User: The target is a GST N-terminal domain-containing protein from Hymenochaetaceae, possibly just one domain of it: MITLYDIPSQLPDKVWSPNTFKSRISLNYKGIPYKTEWVEYPDIESTLKQIGGAPTGKWSDGRDYYSLPAIHDSATGKVIADSAGIAAYLDETYPDKPVLYPPSSKAATAVLDHVVGANFSVPIRPINLPAAHKILNPPSQVYFRTTREKMFGKKLEDFAPPGPARDAVWKTVKEGLDRLAGFYERNGEDKLYYFGDTFSFADTIVIGYLLWTKIVLGADSDEWKKVASWNEGRWEKLIESTKHLQTVN

The starting binder is a nanobody: QVQLVESGGGSVQAGGSLRLSCAASGYAASIYAAAWFRQAPGKGDERVAVIDSYLNVKNYADSVKGRFTISQDNAKNTVYLQMNSLKPEDTALYYCASMDPSSGGDYFKNWGQGTQVTVSS

Structure prediction before any mutation:
Amino acid sequence: MITLYDIPSQLPDKVWSPNTFKSRISLNYKGIPYKTEWVEYPDIESTLKQIGGAPTGKWSDGRDYYSLPAIHDSATGKVIADSAGIAAYLDETYPDKPVLYPPSSKAATAVLDHVVGANFSVPIRPINLPAAHKILNPPSQVYFRTTREKMFGKKLEDFAPPGPARDAVWKTVKEGLDRLAGFYERNGEDKLYYFGDTFSFADTIVIGYLLWTKIVLGADSDEWKKVASWNEGRWEKLIESTKHLQTVN
Amino acid sequence: QVQLVESGGGSVQAGGSLRLSCAASGYAASIYAAAWFRQAPGKGDERVAVIDSYLNVKNYADSVKGRFTISQDNAKNTVYLQMNSLKPEDTALYYCASMDPSSGGDYFKNWGQGTQVTVSS
């Protein structure tokens, strides 16, 4: 039995986090049974230490940094953090299930991860980080505001206030998503996946950040509706066509 | 995959200046957000300065405001710390960090080894 450790929101199905979506979609795609353990931000470090999880980085003072997603596989006794490491573990441990990394695809996937970061997930932070804060449960709201405002020395409300500042962020994000669509179009206009007709872990990266944006802004918001209309509806088609992989257990 | 290498440290008299560089190299070396930290003897780590171009952030620790300036050169994937009016209490190991684009830019993941700055009175 696999336990997926995820961060909840106030929303009915709780899911929102782009990085944990990459692992949730990976588990659903391989058809591996799992259950979700919901962990608020202040409890992530203690939870991972208790189950023997490794840190994924370091804080500014040199203390170990612990992050989600993480999985615990009771069949093997393994605890793995980091979504790419989790995907590689699932392919190695469950090779008879659908493959997350097609042969020789890890380098190409890492390139996509960088390109998606530079063109989409990083530029949209001024919009998505304050929006994410609004949907977290109270203990995670306090933690999120405290850590991010201390890190950047800027109030969440000032990241992308309505008006010219926010318009500039959206212009940058649209240009980035236009560039991404241009790369995908090399496969043919109707190919939704990074590897054409073959779904892979690479697709979870793009889908994760698209779902992040949709969820924190709201599916009915004017801003999400604009994103959904861009690039001939490519991004909306991608997340709608993979909805069966987005289930919560 | 990303390597951060600091340079420009050394010994200087109080009141002097130094300019530190943090060069990013490797697979995904683009720098969009970075920070300088220091570790002084007998003290914990201190974030000295942070720059994030997408959040329009340049911020400094109170101890260095008005004396230190963070900047970046995107063409060179390099972040700088200009340190003026140096004091003996600025003596520390200075190191840089950058955010990983794959993390969505939430925290510093890449860390340099550091360069020593010694300020004599």

Where does it sit?

Reply: All structures and binding outcomes here come from computation, not measurement. With each chain numbered sequentially, the site is mostly helical. The nanobody's CDR2 lies against target V122, P123, P126 and F152, while its framework reaches the target loop at S60 and D61. Binder D52 and D106 form salt bridges with target R125 and R148, respectively.

User: What happens with Y32V and D106E?

Reply: The pair is expected to enhance affinity, and this mutant becomes the current lead. In CDR1, valine keeps the tyrosine's contact with target V122 but gives up R125. In CDR3, the longer glutamate retains the salt bridge to target R148. Binder Y107 gains contacts with target T56 and G57, while the framework loses some around S60 and D61. Neither mutation can be credited alone.

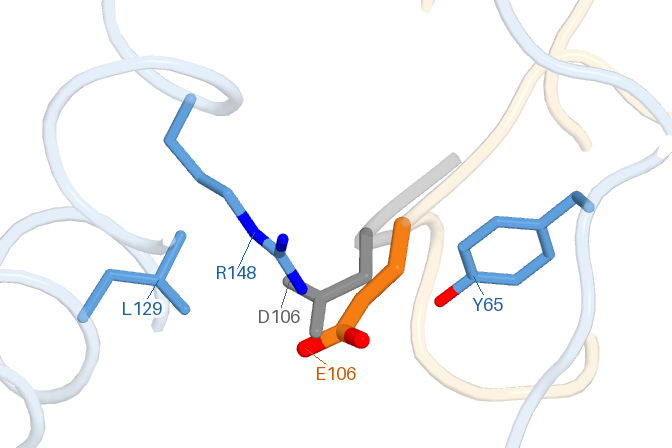
D106E is shown with target Y65, L129 and R148, with the old side chain gray, the new one orange and target residues blue. Here and below, any dashes link polar atoms that lie close in one sampled model; the text follows the consensus of the predictions, so the two can differ.

User: And G104L, in CDR3?

Reply: The modelled interaction gets stronger, so G104L is carried forward. Glycine only grazes the target, whereas leucine nestles against target W16, P18 and W212, and its backbone hydrogen-bonds to R148. Binder S102 also gains a backbone hydrogen bond to target N19. Covering those nonpolar rings with a hydrophobic side chain probably accounts for the gain.

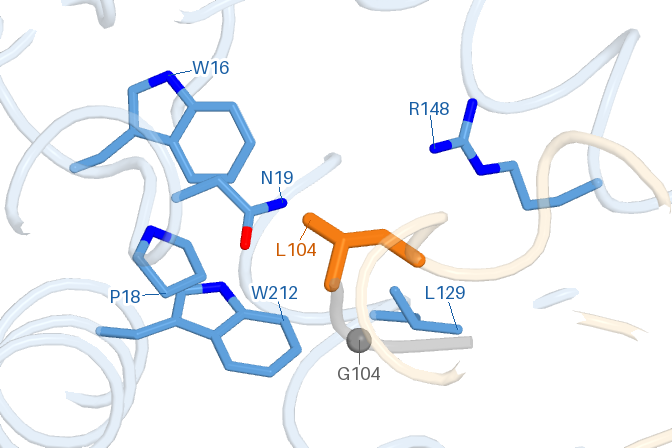
G104L is shown near target W16, P18, N19, L129, R148 and W212, with the old binder overlaid on the new pose.

User: How about L104Q with F108I?

Reply: This mutant underperforms the current lead by a wide margin in silico. Glutamine loses the leucine's contacts and only brushes target N19 and Y209. Also in CDR3, residue 108 leaves target M151 for S60 and a backbone hydrogen bond with K58. A polar amide seems poorly suited to the tryptophan patch, though F108I may share the blame.

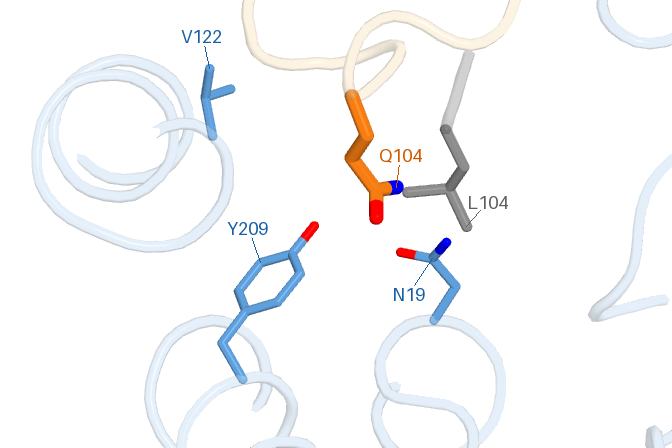
L104Q appears with target N19, V122 and Y209, with the old binder superimposed on the new pose.

User: What do N59T and Y107P do?

Reply: Together they are predicted to weaken binding. In CDR2, threonine rests against target G153 without the asparagine's hydrogen bond to the F152 backbone. Proline in CDR3 still touches target W59 and Y65, but neighboring binder E106 loses its hydrogen bonds to target Y65 and Y143. Either loss could matter.

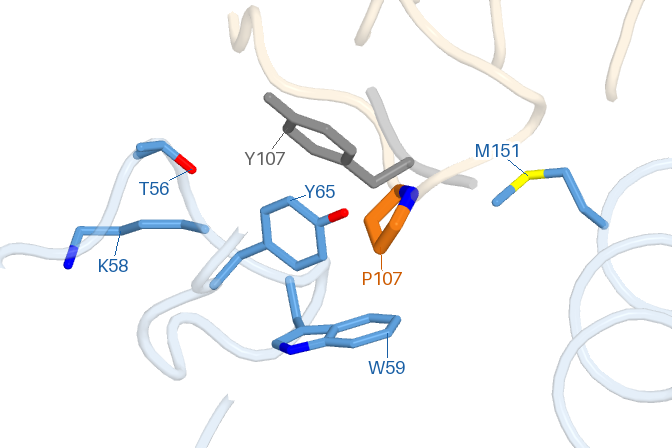
Y107P is drawn with target T56, K58, W59, Y65 and M151.

User: What about L55I plus S102G?

Reply: Predicted affinity is essentially unchanged, so the current lead stays. Isoleucine in CDR2 drops the contact with target P126 but keeps F152, F159 and the backbone hydrogen bond to K154. In CDR3, residue 102 bonds to target N19 through its backbone, which glycine can do too. Preserving most of these contacts may be why the pair is tolerated.

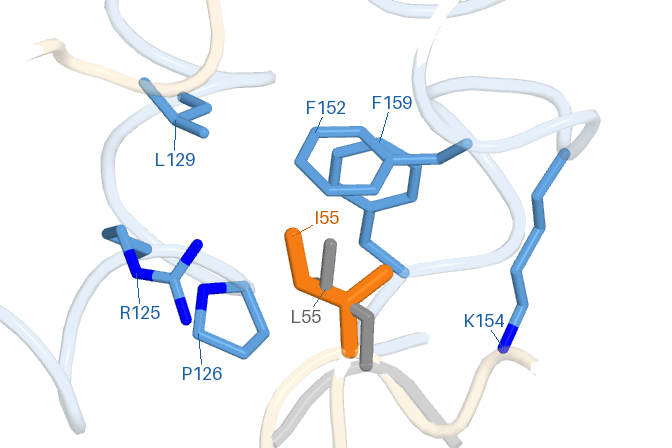
L55I is shown among target R125, P126, L129, F152, K154 and F159.

User: And Y54F with G105P?

Reply: The modelled interaction gets much weaker. Phenylalanine in CDR2 meets target V122 and P123 just as tyrosine does, and residue 105 in CDR3 makes only glancing contact either way. The losses lie nearby: binder L104 lets go of target P18 and R148, and binder S102 of N19. Proline may restrict a loop shape that glycine allows, although this pair does not isolate it.

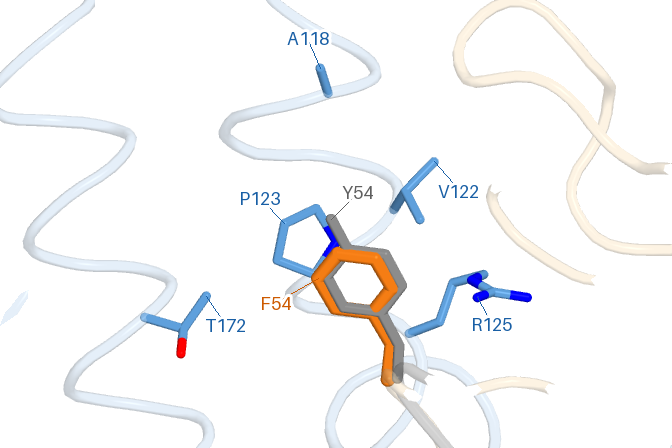
Y54F is shown beside target A118, V122, P123, R125 and T172.

User: What does M99V do alone?

Reply: It is expected to reduce affinity. This CDR3 methionine lies against target M151 and F152, while valine scarcely reaches M151 and loses F152. Both side chains are nonpolar, so the likely difference is reach.

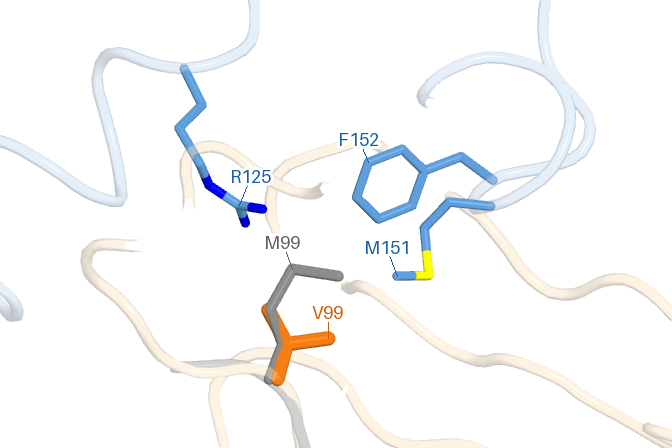
M99V is drawn with target R125, M151 and F152.

User: And Y54V?

Reply: It performs about as well as the current lead in silico and is not adopted. Valine keeps target V122 and P123 and adds P126, so this nonpolar surface apparently needs neither an aromatic ring nor a hydroxyl. That also points toward G105P as the trouble in the Y54F mutant.

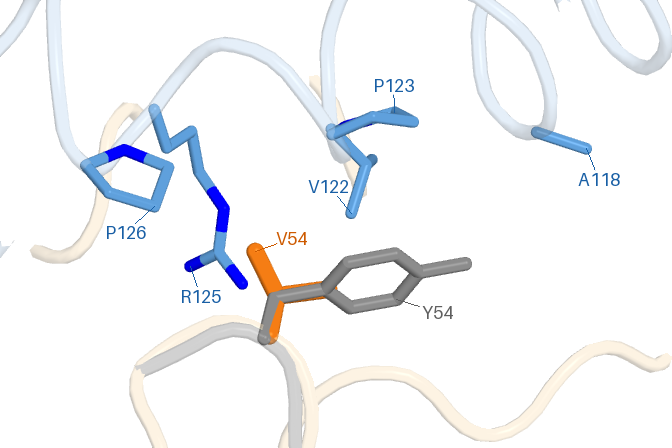
Y54V appears with target A118, V122, P123, R125 and P126.

User: How does N59D with L104V fare?

Reply: Binding is predicted to weaken sharply. Aspartate touches target G153 but has no side-chain donor for the F152 backbone. Valine keeps target W212 and meets R125 and Y209, but loses W16, P18 and the hydrogen bond to R148. Being hydrophobic may not be enough at 104 without leucine's length, though the two mutations' effects cannot be separated.

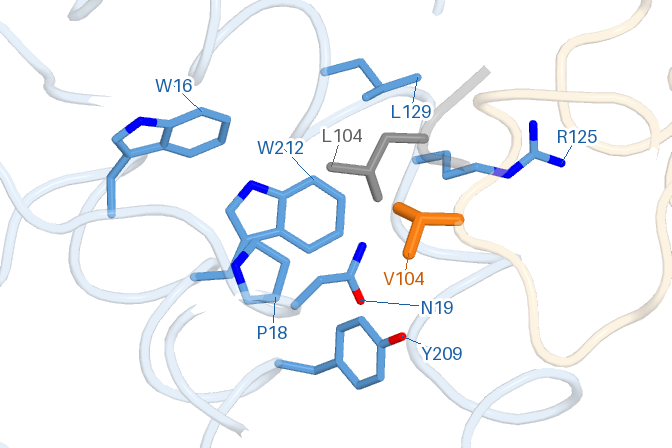
L104V is shown with target W16, P18, N19, R125, L129, Y209 and W212.

User: What about V32H and A33S, in CDR1?

Reply: This mutant outperforms the current lead in silico and takes its place, with both mutations kept. Histidine gives up the valine's contact with target V122 and finds no lasting partner. Alanine only skims target F152, whereas serine hydrogen-bonds to R125. Framework D45 gains contacts with target S60 and D61, while binder D52 loses its salt bridge to R125. The small hydroxyl is a plausible partner for that arginine, but the gain belongs to the pair.

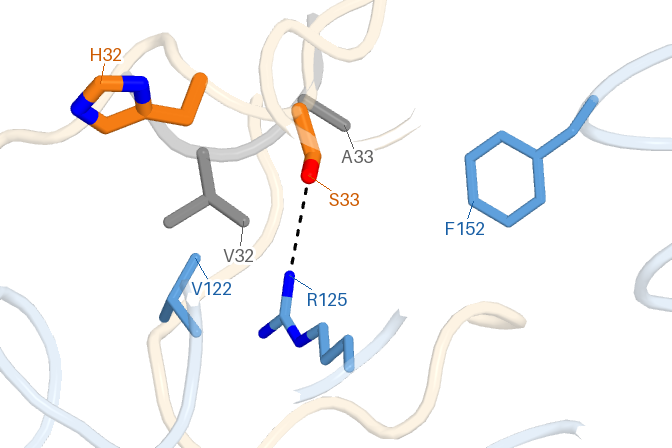
V32H and A33S are shown with target V122, R125 and F152.

User: And Y107R?

Reply: The modelled interaction stays about as strong, and the current lead keeps its tyrosine. Arginine still lies along target W59 and Y65 but loses G57 and K58, including a hydrogen bond to the K58 backbone. New hydrogen bonds from binder S103 to target R148 and from binder E106 to target Y65 may compensate.

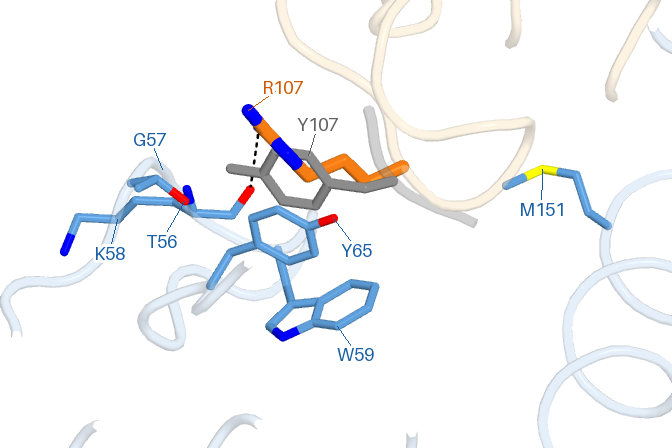
Y107R is drawn with target T56, G57, K58, W59, Y65 and M151.

User: What does Y27V change?

Reply: It leaves predicted binding much the same and is not carried forward. The CDR1 tyrosine touches target A110, while valine makes no stable contact, suggesting that this contact contributes little.

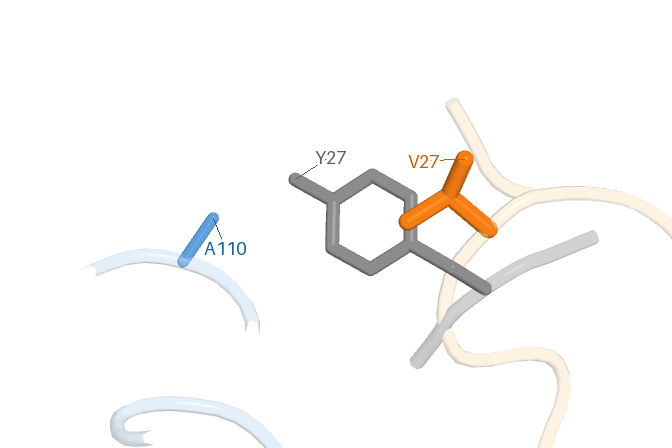
Y27V is shown near target A110.

User: How about N56L with V57M?

Reply: These CDR2 mutations are expected to reduce affinity. Asparagine only grazes target K154, and leucine has no consistent partner. Methionine keeps the valine's contact with target F152 but loses K154, and binder V50 also loses F152. The longer side chain may fit less neatly, or the leucine may alter the loop.

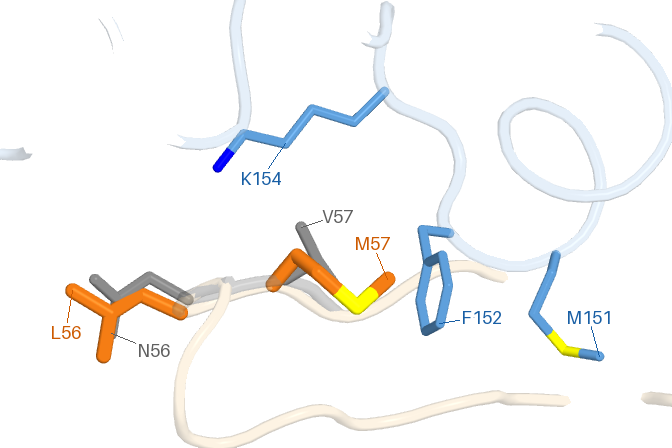
V57M and N56L appear with target M151, F152 and K154.

User: And D100V?

Reply: It underperforms the current lead in silico. This CDR3 residue hydrogen-bonds to target R125 through its backbone before and after, so its own contacts do not explain the drop. Binder P101 loses a backbone hydrogen bond to target S121, and other contacts shift both ways. Aspartate may help hold the loop's shape.

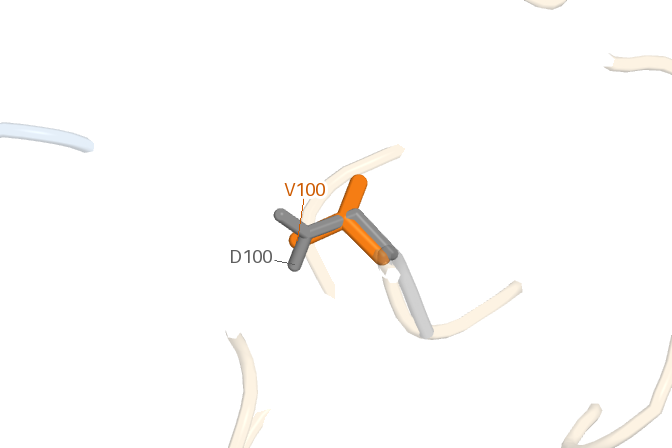
D100V is shown in close-up, with no target residue near enough to be drawn.

User: Which design comes out best overall?

Reply: The current lead, which differs from the start by Y32H, A33S, G104L and D106E. It is predicted to bind far more strongly than the starting nanobody, with a confidently modelled interface.

Its sequence is: QVQLVESGGGSVQAGGSLRLSCAASGYAASIHSAAWFRQAPGKGDERVAVIDSYLNVKNYADSVKGRFTISQDNAKNTVYLQMNSLKPEDTALYYCASMDPSSLGEYFKNWGQGTQVTVSS

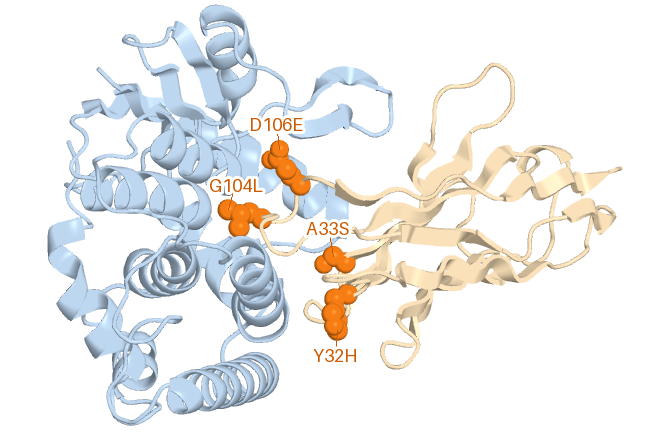
The whole final complex shows the target in pale blue, the binder in pale orange and the side chains that differ from the start as orange spheres.

User: So what does this target want from a binder?

Reply: The predictions favor hydrophobic side chains with enough reach in two places: leucine at binder 104 against target W16, P18 and W212, and methionine at 99 against target M151 and F152. Single mutations support both. Nonpolar CDR2 residues at 54, 55 and 57 cover the target surface from V122 and P126 to F152 and F159.

Around these, the favored design has glutamate at 106 for target R148, serine at 33 for target R125 and asparagine at 59 for the target backbone near M151, though the evidence for each comes from paired mutations. Binder positions 27, 54 and 107 each accept at least one quite different side chain.

The predictions argue against valine at binder 99 or 100. With less certainty, since the mutations come in pairs, they also disfavor a polar or shorter residue at 104, proline at 105 or 107, threonine or aspartate at 59, and N56L combined with V57M.